A phenylalanine on a helix, with lysines and arginines close by, is the landmark of this site on the target, a bacterial HicA family toxin from a type II toxin-antitoxin system. The site continues across neighbouring strands and an aspartate-bearing loop.

Target sequence: MTKVDKTLEKWLKNPPKEAPRGEVLAIIKRFFPGQYETKRGSHIVIRDERLVGLRDYGPDGSFDIPVKGGQKVKGFYLKRLARTIKLLEEMEE

Starting minibinder, 88 residues: GYYEFQKFFANLRATARIVLESPDMDRDFRRLMDEAHDEFRELLRDARRRARTERERREADLGERVFKEIVRELERQYERVRERRRRQ

The predicted pose of the binder on its target:
């Protein structure tokens, strides 16, 4: 079980209150390489074509992760990111 | 455009479902809703500033109406969950 796998399991089950932006970006880069951008440090926007048409995502297959003060990500967004990664893994199985 | 509102609403609804499962639901719901109001205000202001046609202005107004409806529905869901937890 990798460090990434342990982090995702924690975020899925019992996320911390906050996580630093750099930790979140490392996960995003791993699972969505070249599929994200940062909007002036306030949001990380992730897009994946497999999410197009799904109810919980934008019509272009995107979702946003707000970054508090440009530095921290709230725990419920960590959980949403982890759920999205899990969803995509399950869709490919 | 209205596309940005749709994206915002999808993000809000999806995150609210997670918050309503939280052991710290009351704190997390307040935090989410405070953030949603602040962020929607910015989104609406930007949409109105960029609107060049009457259609675009009407779309911004519709977005505001839909946001208010979503907030009311999320608050009802929150109260229902809160009441269920009290009875258990």
């Amino acid at each position: 079980m990798t460090k990434v796998d342990k982090t995702l399991e924690k975020w899925l089950k019992n996320p911390p209150k906050e996580a630093p932006r750099g930790e979140v970006l490392a996960i995003i880069k791993r699972f969505f390489p070249g599929q994200y951008e940062t909007k002036r440090g306030s949001h990380i926007v992730i897009r994946d074509e497999r999410l197009v048409g799904l109810r919980d995502y934008g019509p272009d297959g995107s979702f946003d992760i707000p970054v508090k003060g440009g530095q921290k990500v709230k725990g419920f967004y960590l959980k949403r990111l982890a759920r999205t990664i899990k969803l995509l893994e399950e869709m490919e199985e | 455009g209205y596309y940005e509102f749709q994206k915002f609403f999808a993000n809000l609804r999806a995150t609210a479902r997670i918050v309503l499962e939280s052991p710290d639901m009351d704190r997390d719901f307040r935090r989410l809703m405070d953030e949603a109001h602040d962020e929607f205000r910015e989104l609406l202001r930007d949409a109105r500033r960029r609107a060049r046609t009457e259609r675009e202005r009407r779309e911004a107004d519709l977005g505001e109406r839909v946001f208010k409806e979503i907030v009311r529905e999320l608050e009802r869901q929150y109260e229902r969950v809160r009441e269920r937890r009290r009875r258990q």

The binder meets the target with its first two helices. All structures and outcomes here are a model's predictions, unverified by experiment. Each variant swaps binder residues in the baseline, the best design so far.

Is the target predicted to be bound less tightly after K7→Y and A10→R? On helix 1, K7 touches the target's G58 and forms a salt bridge with its D64, while A10 rests against its Y57.

Result: Yes, far less tightly, the model predicts. No reliable pose emerges, so contacts cannot explain the drop, and neither swap can be blamed alone. The starting design remains the baseline.

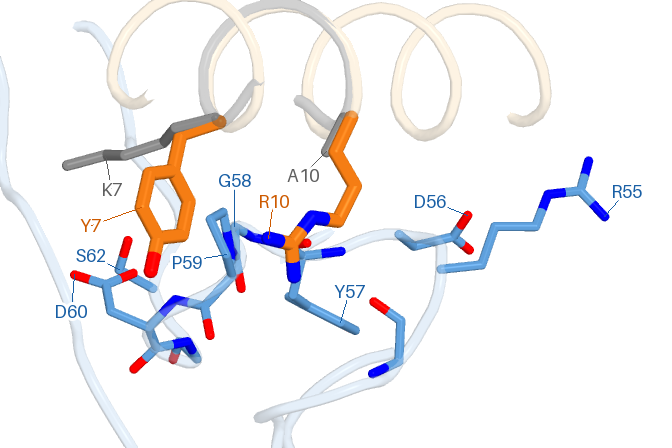
K7→Y and A10→R laid onto the earlier pose beside target residues L54 to S62, with old side chains gray, new ones orange and the target's blue. Only one of the repeated predictions is pictured each time, with dashes for its possible hydrogen bonds; the text counts only contacts that most of the models share.

Suppose Q6→W and K7→T are introduced, where Q6 touches the target's P59 and K7 its G58 and D64. What happens to predicted binding?

Result: It probably weakens greatly, and both swaps are dropped. The binder sits differently, with T7 against the target's P66 and W6 lacking a stable partner. Lost charge, added bulk or both may unsettle it at the loop.

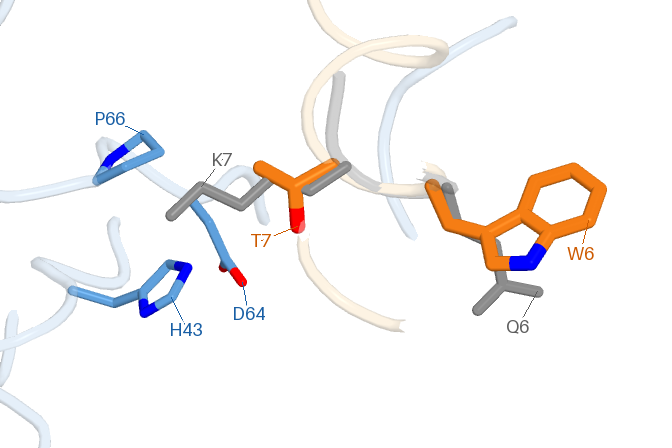
Q6→W and K7→T near target H43, D64 and P66, with the old binder laid onto the new pose.

Binder A14, on helix 1, lies against the target's D56 and R80. Is the A14→G variant expected to bind more tightly than the baseline?

Result: Yes, it is predicted to, and it becomes the baseline. G14 only grazes those residues, but binder K7 gains contact with target P59 and a salt bridge to target D60, and binder N11 hydrogen-bonds to the target's D64 backbone. Removing the methyl group may let the helix settle more snugly.

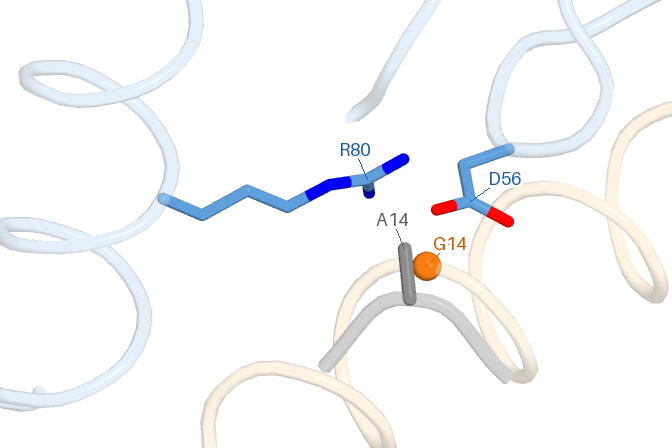
A14→G beside target D56 and R80.

Is the target expected to be held less tightly after D28→L, which replaces a helix 2 aspartate lying against the target's landmark F76?

Result: Yes, predicted binding is much weaker, so D28 stays. L28 still meets F76, but binder N11 and T15 each lose a hydrogen bond to target R80, and binder R31 no longer rests on target K74. An acid may suit these positively charged surroundings better than a hydrophobic group.

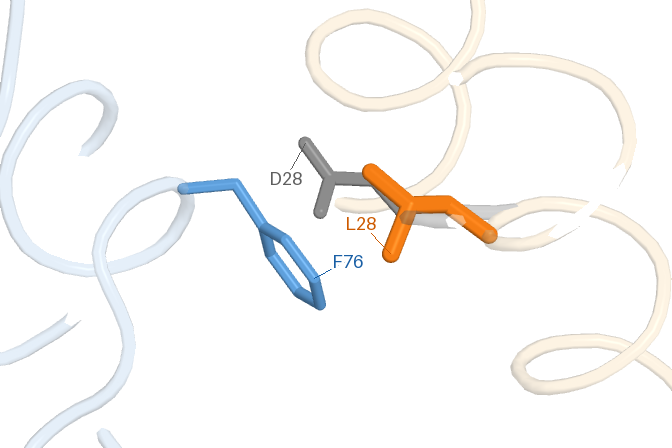
D28→L beside target F76.

Binder Q6 touches the target's P59, and binder E39, on helix 2, hydrogen-bonds to the target's H43. What happens to modelled binding if Q6→I and E39→S are introduced?

Result: Probably little change at all, and the baseline stands. I6 keeps the proline contact, while S39 has no lasting partner, suggesting that the bond to H43 is dispensable.

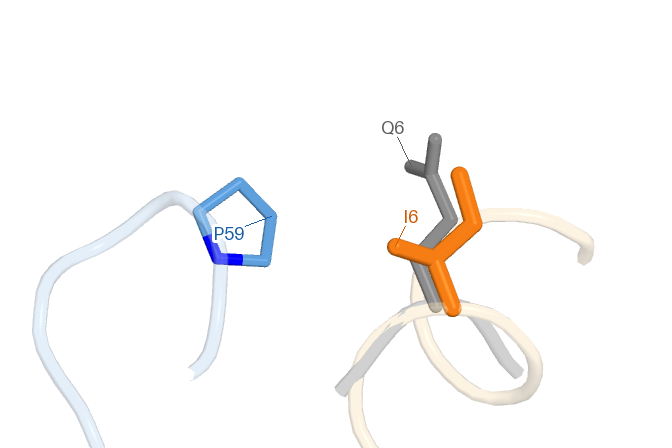
Q6→I beside target P59.

On helix 1, I18 nestles among the target's F76, K79, R80 and R83, and V19 also touches F76. Is a variant with I18→W and V19→M predicted to bind more tightly than the baseline?

Result: No; computed binding is far weaker, and the pair is discarded. In an altered pose, W18 meets the target's R83, K86, L87 and E90, and M19 its L12. The larger side chains may not fit around F76, though their separate effects are unknown.

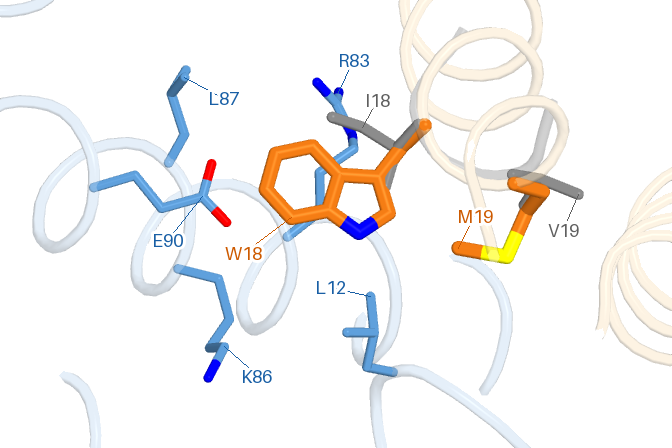
I18→W and V19→M near target L12, R83, K86, L87 and E90, with the old binder laid onto the new pose.

Is the target expected to be bound less tightly after E21→H and E39→N? Binder E21, on helix 1, forms a salt bridge with target R83, and E39 hydrogen-bonds to target H43.

Result: Yes, modelled binding is weaker, so neither is kept. H21 only brushes target K79, as N39 does H43, and binder I18 and R31 lose contact with target F76 and K74 respectively. Since E39 was replaced earlier without evident cost, the lost salt bridge is the likelier cause, though it is not isolated.

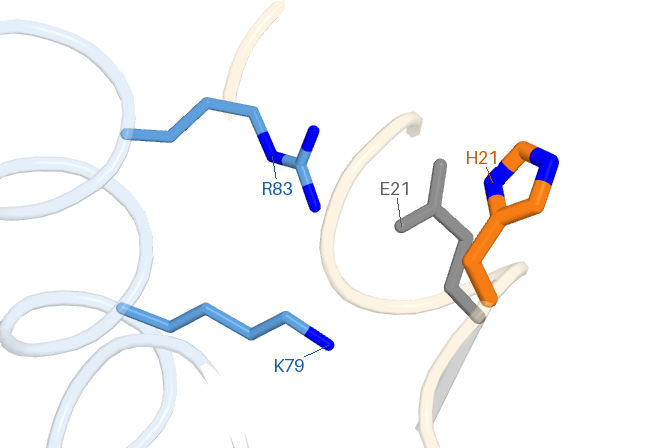
E21→H beside target K79 and R83.

Suppose Y3→F and I18→V are made on helix 1, where Y3 touches the target's P59 and I18 its F76, K79, R80 and R83. How does computed binding respond?

Result: It likely stays about the same, and the baseline is retained. F3 lies against target P59 and D60, so the tyrosine hydroxyl seems unnecessary. The shorter V18 reaches only K79 and R80.

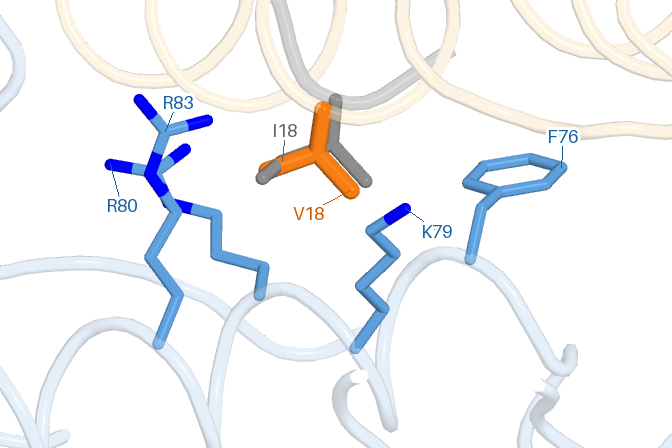
I18→V among target F76, K79, R80 and R83.

On helix 2, R31 touches the target's K74 and lies near its K68, both like charges. Binder E35 touches target P66 and Y77, hydrogen-bonds to that tyrosine and pairs with K74. Is a variant with R31→D and E35→I expected to bind more tightly than the baseline?

Result: Yes, tighter binding is predicted, and both swaps join the baseline. D31 takes over the K74 salt bridge and touches target F76, while I35 rests on P66. Binder E39 gains packing against target H43, although binder N11 and T15 each lose a hydrogen bond to target R80. Turning repulsion into attraction plausibly helps, as may a nonpolar partner for the proline, but the credit cannot be divided.

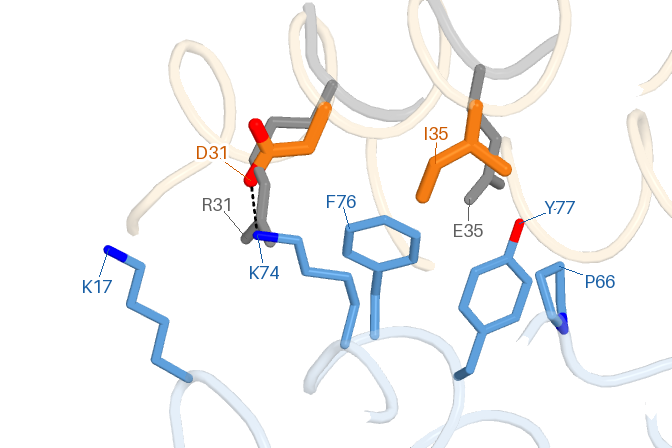
R31→D and E35→I with target K17, P66, K74, F76 and Y77.

Is the target predicted to be bound less tightly after I18→V alone? In this baseline, I18 still contacts the target's F76, K79, R80 and R83.

Result: No, about equally tightly by prediction, so I18 stays. V18 keeps K79 and R80, and binder R27 leaves target K17. The hydrogen bonds from binder N11 and T15 to R80 return, perhaps offsetting the lost packing.

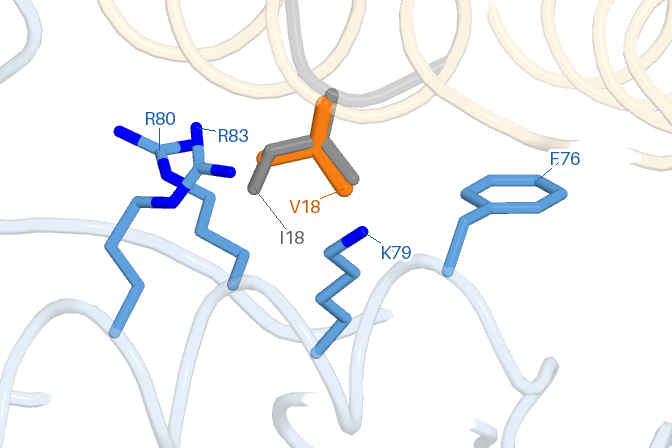
I18→V alone, with target F76, K79, R80 and R83.

Suppose R27→E reverses the charge of a helix 2 arginine lying against the target's loop residue K17. What happens to predicted binding?

Result: Probably very little, and the swap is not adopted. Binder E27 and D24 both form salt bridges with K17. These bring no clear gain, possibly because water competes for the charges.

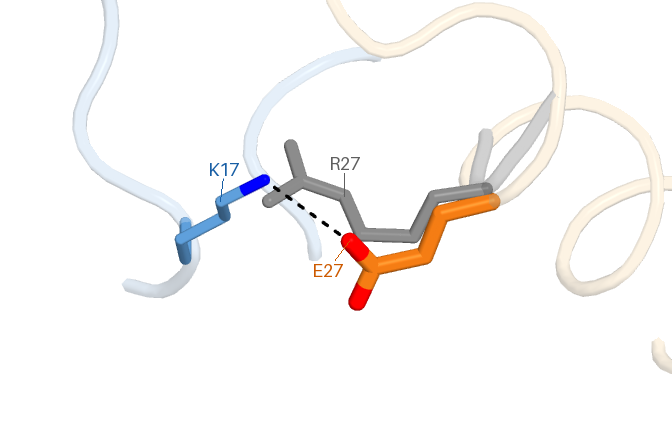
R27→E beside target K17.

Is the R27→V variant, which shortens that same neighbour of target K17, predicted to bind more tightly than the baseline?

Result: No, modelled binding is essentially unchanged, and R27 remains. V27 makes no consistent contact, while binder N11 and T15 regain their bonds to target R80. Position 27 appears to contribute little.

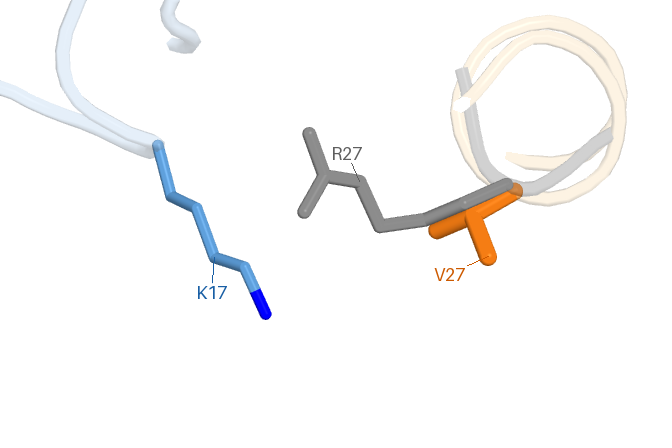
R27→V with target K17.

Is the target expected to be held less tightly after D28→F and L32→M? Both original residues sit on helix 2 against the target's F76.

Result: Yes, a large loss is predicted, and the baseline holds. F28 touches target P15, G75 and F76, and M32 keeps F76. Hydrogen bonds to target K79 and R80 appear, but binder I18, R27 and D31 lose packing against target F76, K17 and K74 respectively. The drop echoes D28→L, though M32 may contribute.

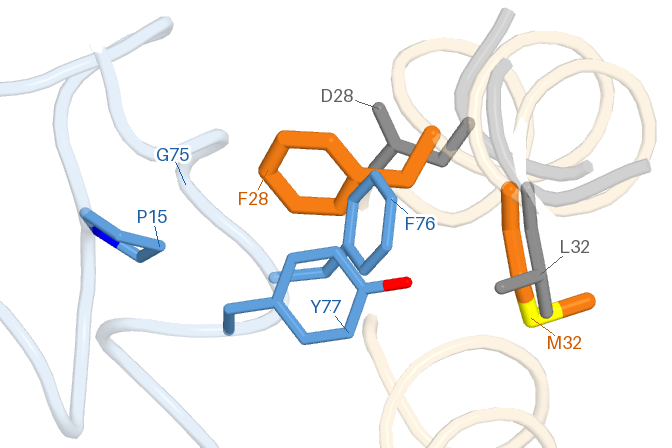
D28→F and L32→M with target P15, G75, F76 and Y77.

Binder K7 now forms a salt bridge with target D60, and binder D28 touches target F76. What happens if K7→Y and D28→I are introduced?

Result: Binding is predicted to weaken sharply, so neither is carried forward. Y7 lies along target G58, P59 and D60 without a charge pair. Binder I28 and I35 touch F76, but binder I18, R27 and D31 lose the same packing as in the previous variant. Either lost charge could be responsible.

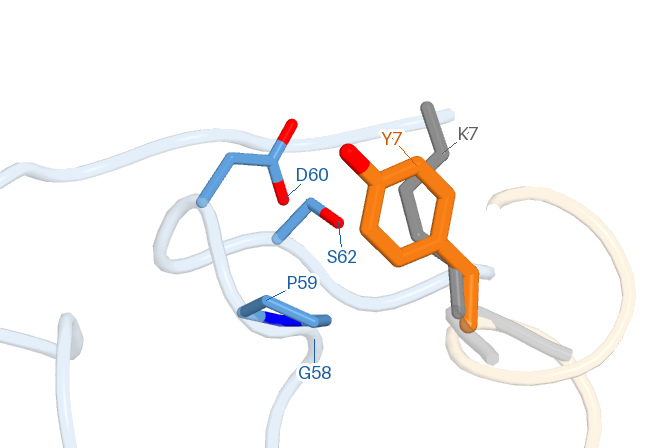
K7→Y beside target G58, P59, D60 and S62.

Binder E39 touches the target's H43 and P66 and hydrogen-bonds to the histidine. Is the E39→Y variant predicted to bind more tightly than the baseline?

Result: No, expected binding is about the same, and E39 stays. Y39 rests against H43 without the hydrogen bond, while binder T15 bonds to target R80 and binder D46 pairs with target R40. Gains and losses may cancel.

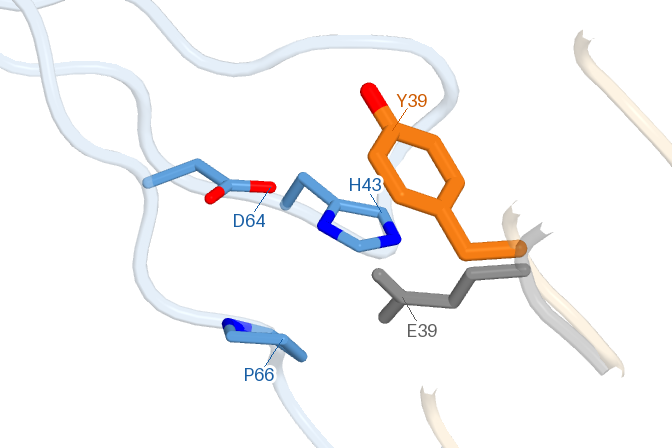
E39→Y near target H43, D64 and P66.

Is the target expected to be bound less tightly after N11→F and R27→D? On helix 1, N11 touches the target's F63 and D64 and hydrogen-bonds to its D64 backbone and R80; R27 touches its K17.

Result: Yes, weaker binding is predicted, and both are set aside. F11 lies against target S62, F63 and D64, and its backbone bonds to R80, but the D64 hydrogen bond is gone. D27 finds no regular partner. As position 27 tolerates other swaps, losing the asparagine's amide is the likelier, though unproven, cause.

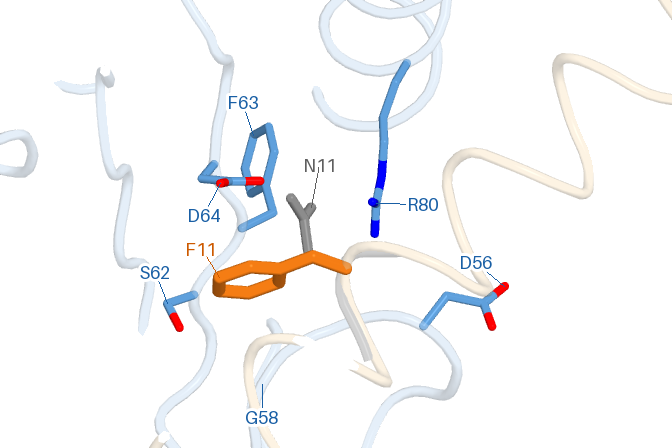
N11→F among target D56, G58, S62, F63, D64 and R80.

The best design overall carries A14→G, R31→D and E35→I. It is predicted to bind far better than the start, with a confidently modelled interface.

Final sequence: GYYEFQKFFANLRGTARIVLESPDMDRDFRDLMDIAHDEFRELLRDARRRARTERERREADLGERVFKEIVRELERQYERVRERRRRQ

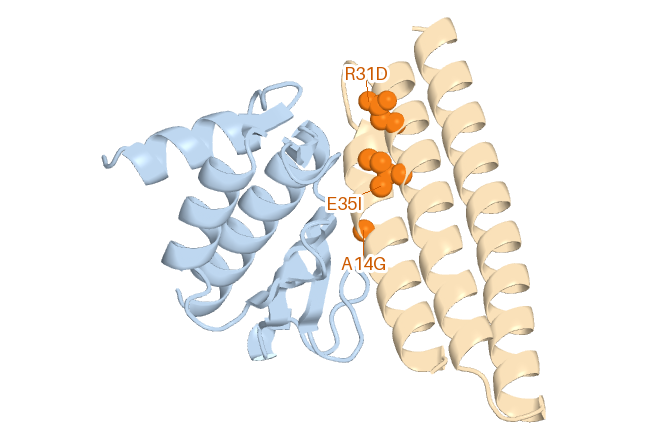
The whole final complex, with the target pale blue, the binder pale orange and side chains that differ from the start as orange spheres.

The predictions favor a binder that surrounds the target's F76 with both nonpolar and polar groups: T15, I18 and V19 from helix 1, and D28, D31 and L32 from helix 2. They favor glycine at binder position 14, and an acid at 31 facing target K74 together with isoleucine at 35 against target P66. Less certainly, since the evidence comes from paired swaps, they favor keeping binder K7 for target D60, binder N11 to link target D64 and R80, and binder E21 for target R83.

Binder positions 27 and 39 look tolerant, and valine serves about as well as isoleucine at 18. The predictions argue against hydrophobic replacements for binder D28 and against enlarging positions 18 and 19 together, however inviting the target's phenylalanine looks.